# Substitutions in a minibinder against an OmpR/PhoB-type domain

The target was an OmpR/PhoB-type domain-containing protein from Bacteroidota.

Target sequence: MNLSIDKEKYLVTKDNVELVLPKKEFEILLLLCSIPGKVFSRKTIFEMVWGNNSKSKDRTVDVHILNIRKKLGNSIIITIKSVGYKVSTQNSTINII

Starting binder: MSAFARLKRRVLREVFRKRMSADEALDLAEREAKRNGFSKEEIEELMYRVLLAVDAREEREQQ

All structures and effects on binding here are a prediction model's presumably reasonable guesses, not measurements.

## Candidate 1: D23K+E30M

There was reason to expect that D23K+E30M made binding weaker than in the starting design. On binder helix 2, D23 had hydrogen-bonded to the backbone of target K57, and E30 had formed a salt bridge with target R59. The lysine rested against target S56 instead, the methionine only grazed R59, and the salt bridges from binder D27 and E44 also disappeared. Removing acids beside this basic patch probably hurt.

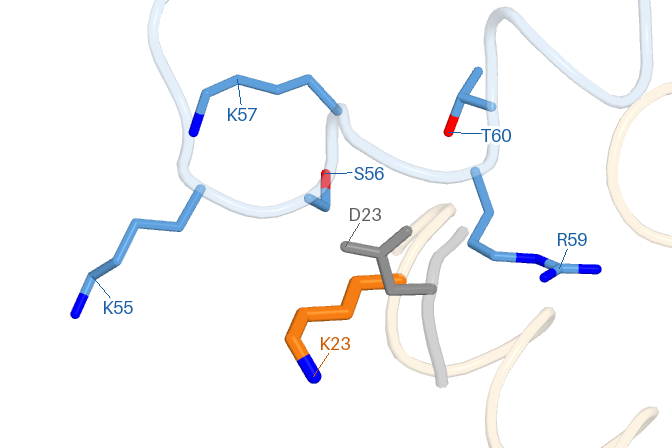
D23K near target K55, S56, K57, R59 and T60, with the old side chain gray, the new one orange and target residues blue. Dashes in these pictures mark polar contacts in a single prediction; a bond that most other predictions lack is treated as absent in the text.

## Candidate 2: S21D+I43V

Engineered into the starting design, S21D+I43V tightened predicted binding, giving a new running best. Binder loop residue S21 had made no steady contact, whereas D21 brushed target K57. Position 43, on helix 3, stayed off the interface. Attraction between aspartate and lysine may have helped, but neither substitution was tested alone.

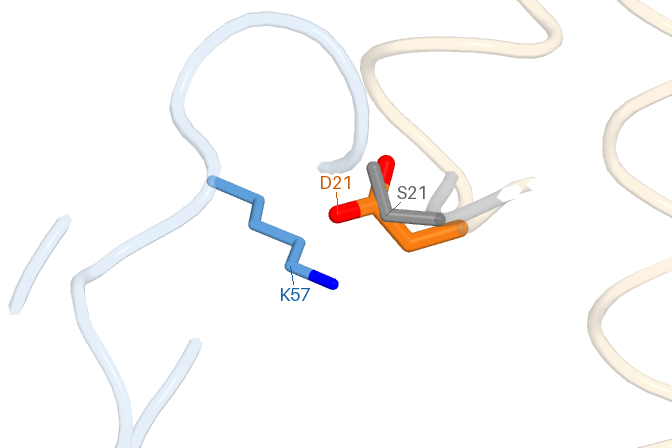
S21D beside target K57.

## Candidate 3: D23H+E59N

The D23H+E59N form was predicted to grip the target far less tightly. Histidine still lay against target K57, while position 59, on binder helix 3, traded its salt bridge with target K23 for a hydrogen bond. Binder E44 also lost its bridge to target K70. A hydrogen bond gained between binder D55 and target W50 apparently could not offset the lost charge pairing.

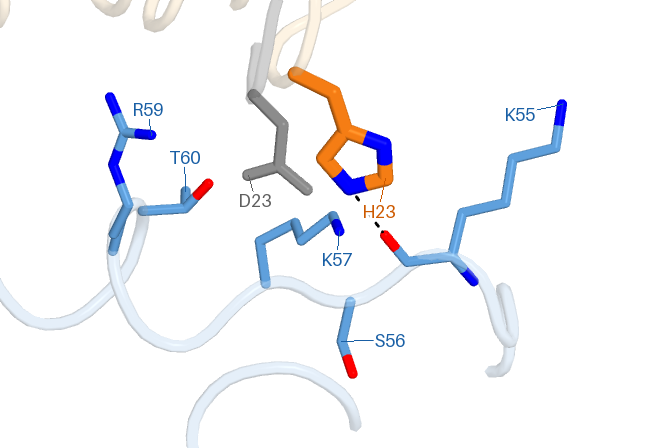
D23H with target K55, S56, K57, R59 and T60.

## Candidate 4: L52Q+E58D

L52Q+E58D was expected to make binding much weaker. On binder helix 3, L52 had leaned on target P22, and E58 had skimmed target W50. The candidate could not be placed reliably, so its new contacts were unknown. Polar glutamine may have suited the nonpolar proline ring poorly, though the shorter acid could also have mattered.

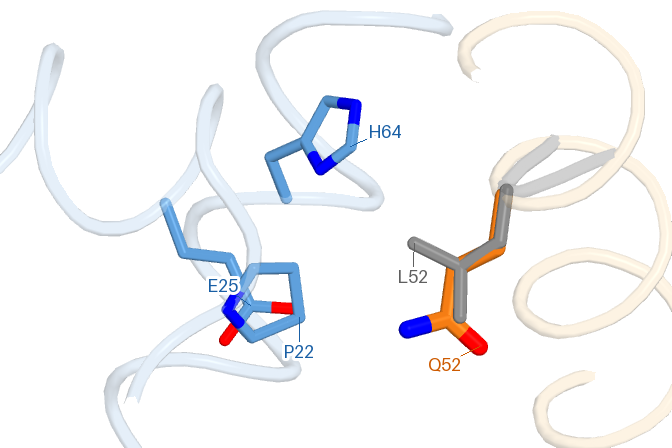
L52Q with target P22, E25 and H64.

## Candidate 5: L26I+M47E

Built into the running best, L26I+M47E loosened modelled binding. Binder L26, on helix 2, had rested against target R59 and V63, but isoleucine kept only R59. On helix 3, M47 had lightly touched both, and glutamate formed a salt bridge with R59. That bridge perhaps failed to repay the loss of nonpolar cover over V63.

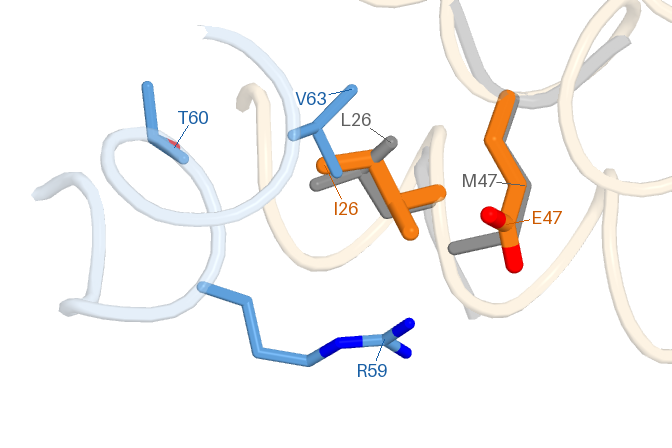
L26I+M47E with target R59, T60 and V63.

## Candidate 6: D27K+L52N

The D27K+L52N binder had a far weaker predicted grip, with no dependable bound arrangement. D27, on helix 2, had paired with target R59, which a lysine would probably repel. Asparagine meanwhile replaced the leucine against target P22 with a polar residue less suited to helices. Either change could have been responsible.

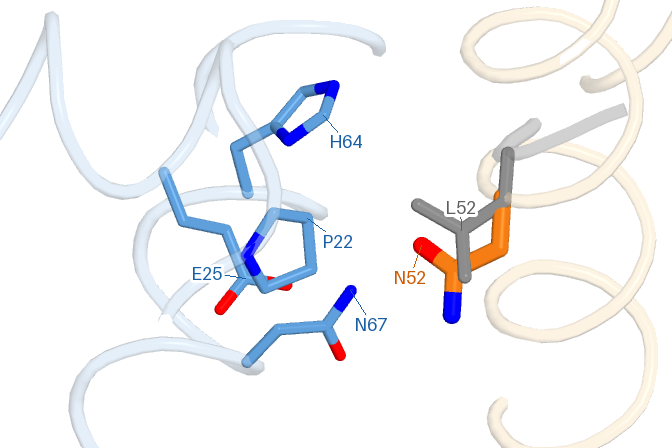
L52N with target P22, E25, H64 and N67.

## Candidate 7: D21E+M47Q

There was reason to expect that D21E+M47Q left binding about the same, and it was not carried forward. The longer loop acid reached target K55 instead of K57, while glutamine gave up methionine's faint contacts. Binder A22, D55 and E58 gained contacts with target S56, W50 and S54, respectively, but binder E30 lost its bridge to target R59. Gains and losses may have cancelled.

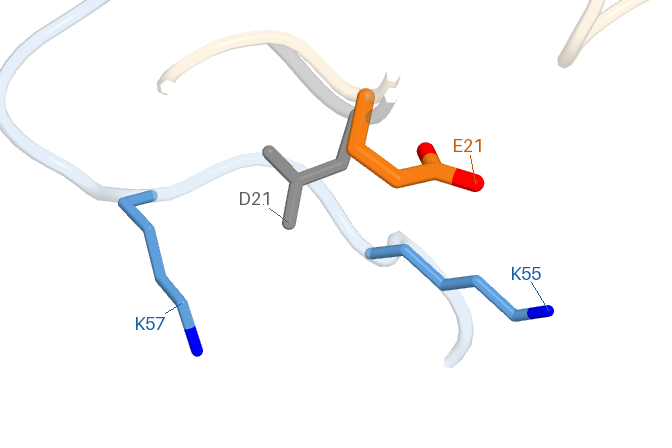
D21E with target K55 and K57.

## Candidate 8: A53N+D55E

Introduced together, A53N+D55E tightened computed binding and became part of the running best. On binder helix 3, D55 had touched target K24 and hydrogen-bonded to target H64. E55 lay against H64 and hydrogen-bonded to both it and target W50, although packing by binder L52 and E59 diminished. Glutamate's extra reach plausibly helped, but A53N, off the interface, could have contributed.

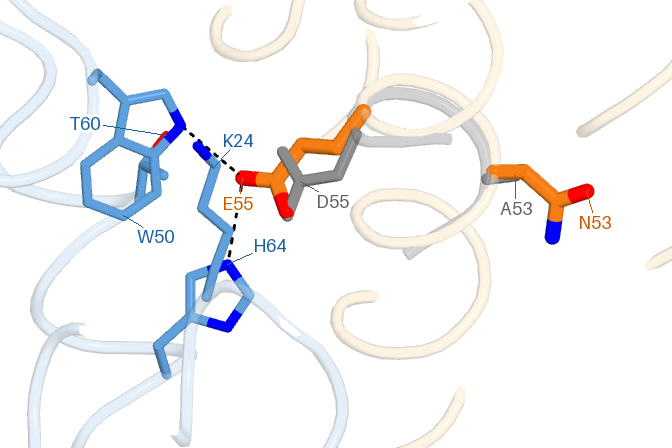
A53N+D55E with target K24, W50, T60 and H64.

## Candidate 9: L52G+E59Y

The L52G+E59Y form held the target far less tightly in the prediction. Glycine lost leucine's light contacts with target P22 and H64, and tyrosine offered no steady contact in place of the salt bridge to target K23. Flexible glycine may also have destabilized binder helix 3.

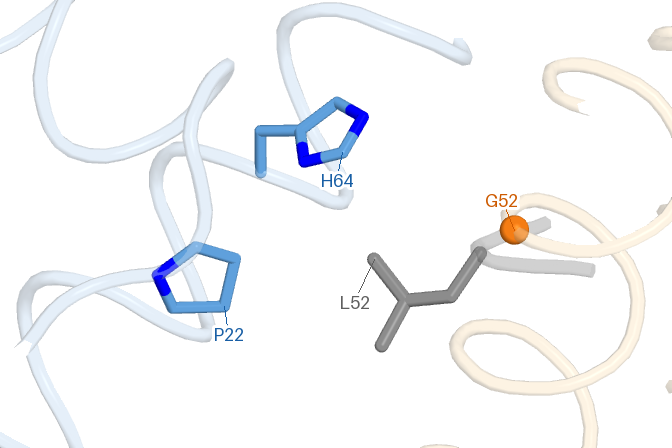
L52G with target P22 and H64.

## Candidate 10: D21S+E44Y

D21S+E44Y was expected to weaken binding. By now binder position 21 made no lasting contact as either residue. On helix 3, Y44 still rested on target L66 but could not replace glutamate's salt bridge with target K70, suggesting that this site rewarded charge beyond packing alone.

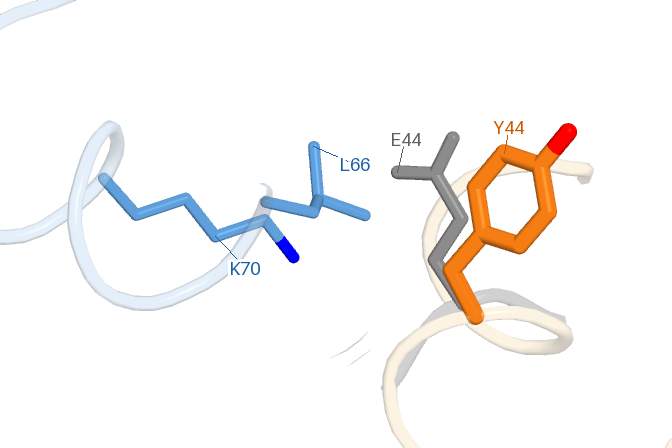
E44Y with target L66 and K70.

## Candidate 11: E58A+E59R

Added to the running best, E58A+E59R loosened predicted binding. Binder position 58 had no steady partner before or after. At binder position 59, arginine merely brushed target K23, where glutamate had formed a salt bridge. Putting like charges together was the likelier cause.

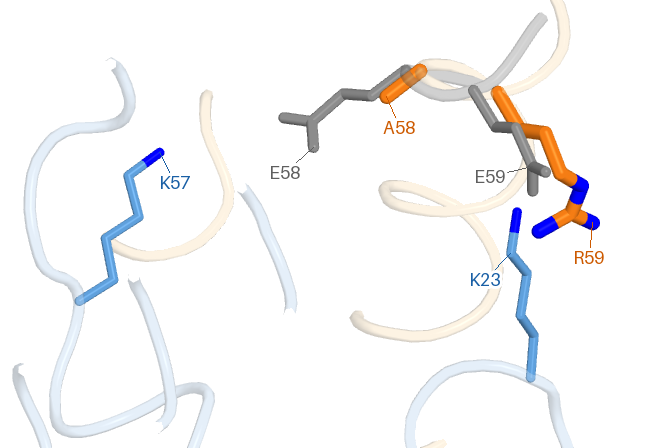
E58A+E59R with target K23 and K57.

## Candidate 12: E44M+L51I+E59R

The E44M+L51I+E59R form was computed to grip far less tightly, and its placement was uncertain. It removed the acids that had paired with target K70 and K23. It also put a β-branched side chain midway along helix 3, where L51 had nestled against target T60, V63 and H64. The effects of charge and shape could not be separated.

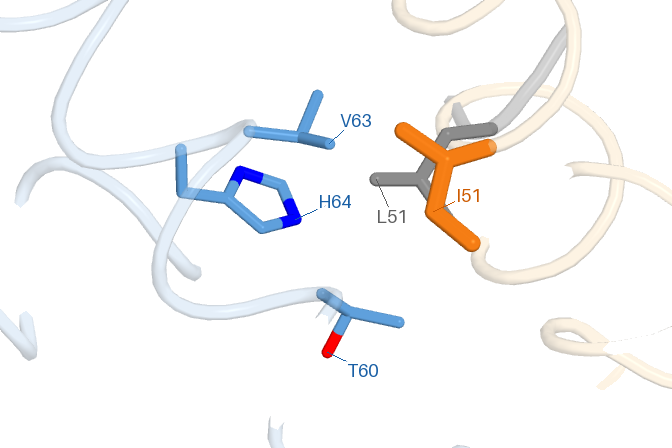
L51I with target T60, V63 and H64.

## Candidate 13: L26E+M47D

There was reason to expect much weaker binding from L26E+M47D, for which no trustworthy complex emerged. Binder L26 and, more lightly, M47 had touched target R59 and V63. Despite the nearby arginine, acids here probably paid too much for shedding water beside a valine.

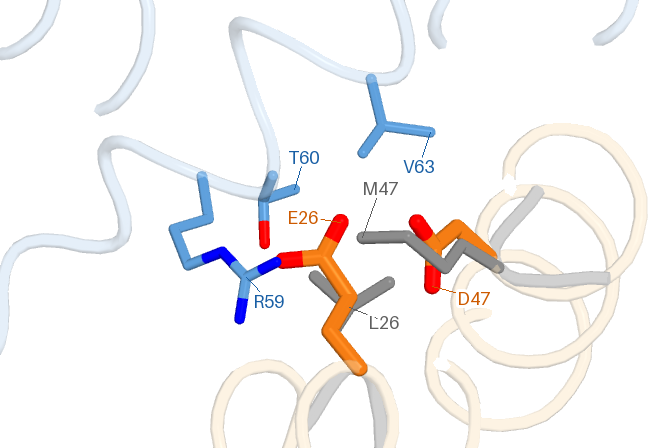
L26E+M47D laid onto the earlier design's pose, with target R59, T60 and V63.

## Candidate 14: L26I+E42A+E45R

Engineered into the running best, L26I+E42A+E45R tightened modelled binding and was kept. I26 retained target R59 and V63 and added T60. Binder D23 gained hydrogen bonds to the backbone of target D58 and R59, and binder D21 settled against target K57. Positions 42 and 45, on helix 3, stayed off the interface. Helix 2 may have seated better, but L26I had also appeared in candidate 5, so any benefit could depend on the accompanying substitutions.

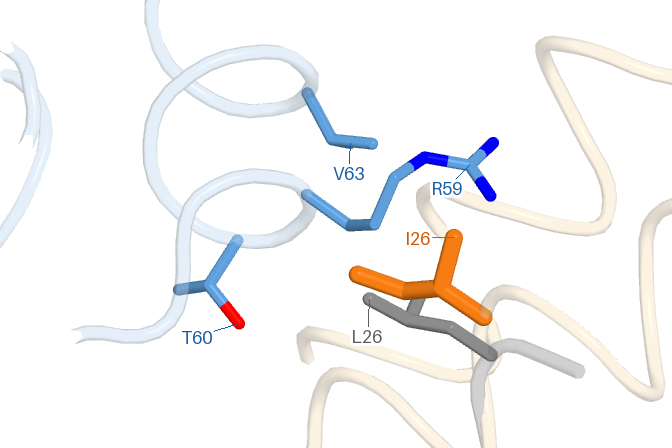
L26I with target R59, T60 and V63.

## Candidate 15: Y48F+L51I

The Y48F+L51I form had a much looser predicted grip. On binder helix 3, phenylalanine kept tyrosine's packing against target E25, V63 and N67 but, lacking the hydroxyl, lost its hydrogen bonds to target E25 and K71. I51 no longer reached target T60, and the contacts just gained by binder D21 and D23 vanished. Both the hydroxyl and leucine's shape may have mattered.

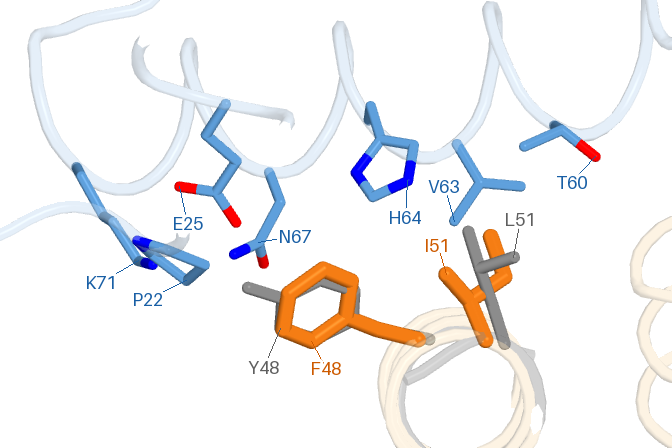
Y48F+L51I with target P22, E25, T60, V63, H64, N67 and K71.

## Candidate 16: I26D+M47I+Y48Q

I26D+M47I+Y48Q was expected to make binding far weaker, and no convincing docked arrangement was found. The original binder residues had all touched target V63, M47 only faintly. Introducing a charge and removing the aromatic ring probably disrupted that nonpolar cluster.

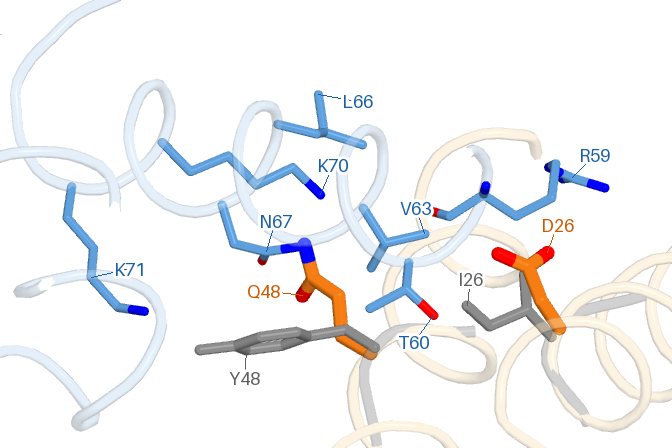
I26D and Y48Q laid onto the earlier design's pose, with target R59, T60, V63, L66, N67, K70 and K71.

## The final design and what the predictions favored

Candidate 14 was the overall best, carrying S21D+L26I+E42A+I43V+E45R+A53N+D55E. It was predicted to bind far better than the start, with a confidently modelled interface.

Final sequence: MSAFARLKRRVLREVFRKRMDADEAIDLAEREAKRNGFSKEAVERLMYRVLLNVEAREEREQQ

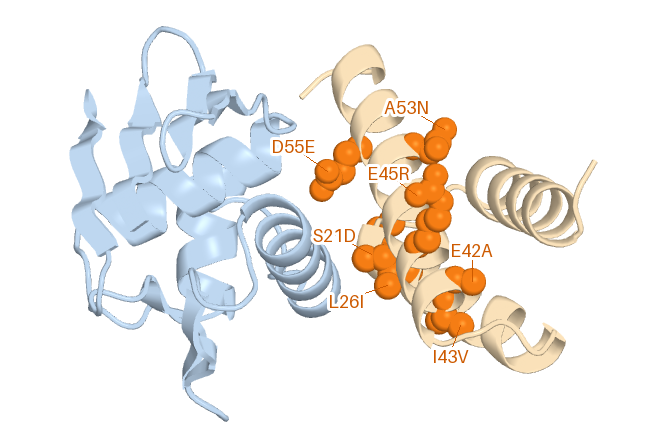
The final complex, with the target pale blue, the binder pale orange and side chains that differ from the start as orange spheres.

Substitutions always came in groups, so preferences at single positions remained inferences. At the center, the predictions favored nonpolar cover over target V63: isoleucine or leucine at binder position 26, leucine at 51, and tyrosine at 48, whose hydroxyl reached target E25 and K71.

Around that center, they favored acids. Binder D21 and D23 sat by target K57, with D23 hydrogen-bonding to the backbone of target D58 through T60. Binder D27 and E30 paired with target R59, binder E44 with target K70, and binder E59 with target K23, while binder E55 hydrogen-bonded to target H64.

The predictions argued against neutralizing or reversing those acids, putting polar residues or glycine at binder position 52, and moving acids into positions 26 and 47, where even a new salt bridge came with weaker predicted binding.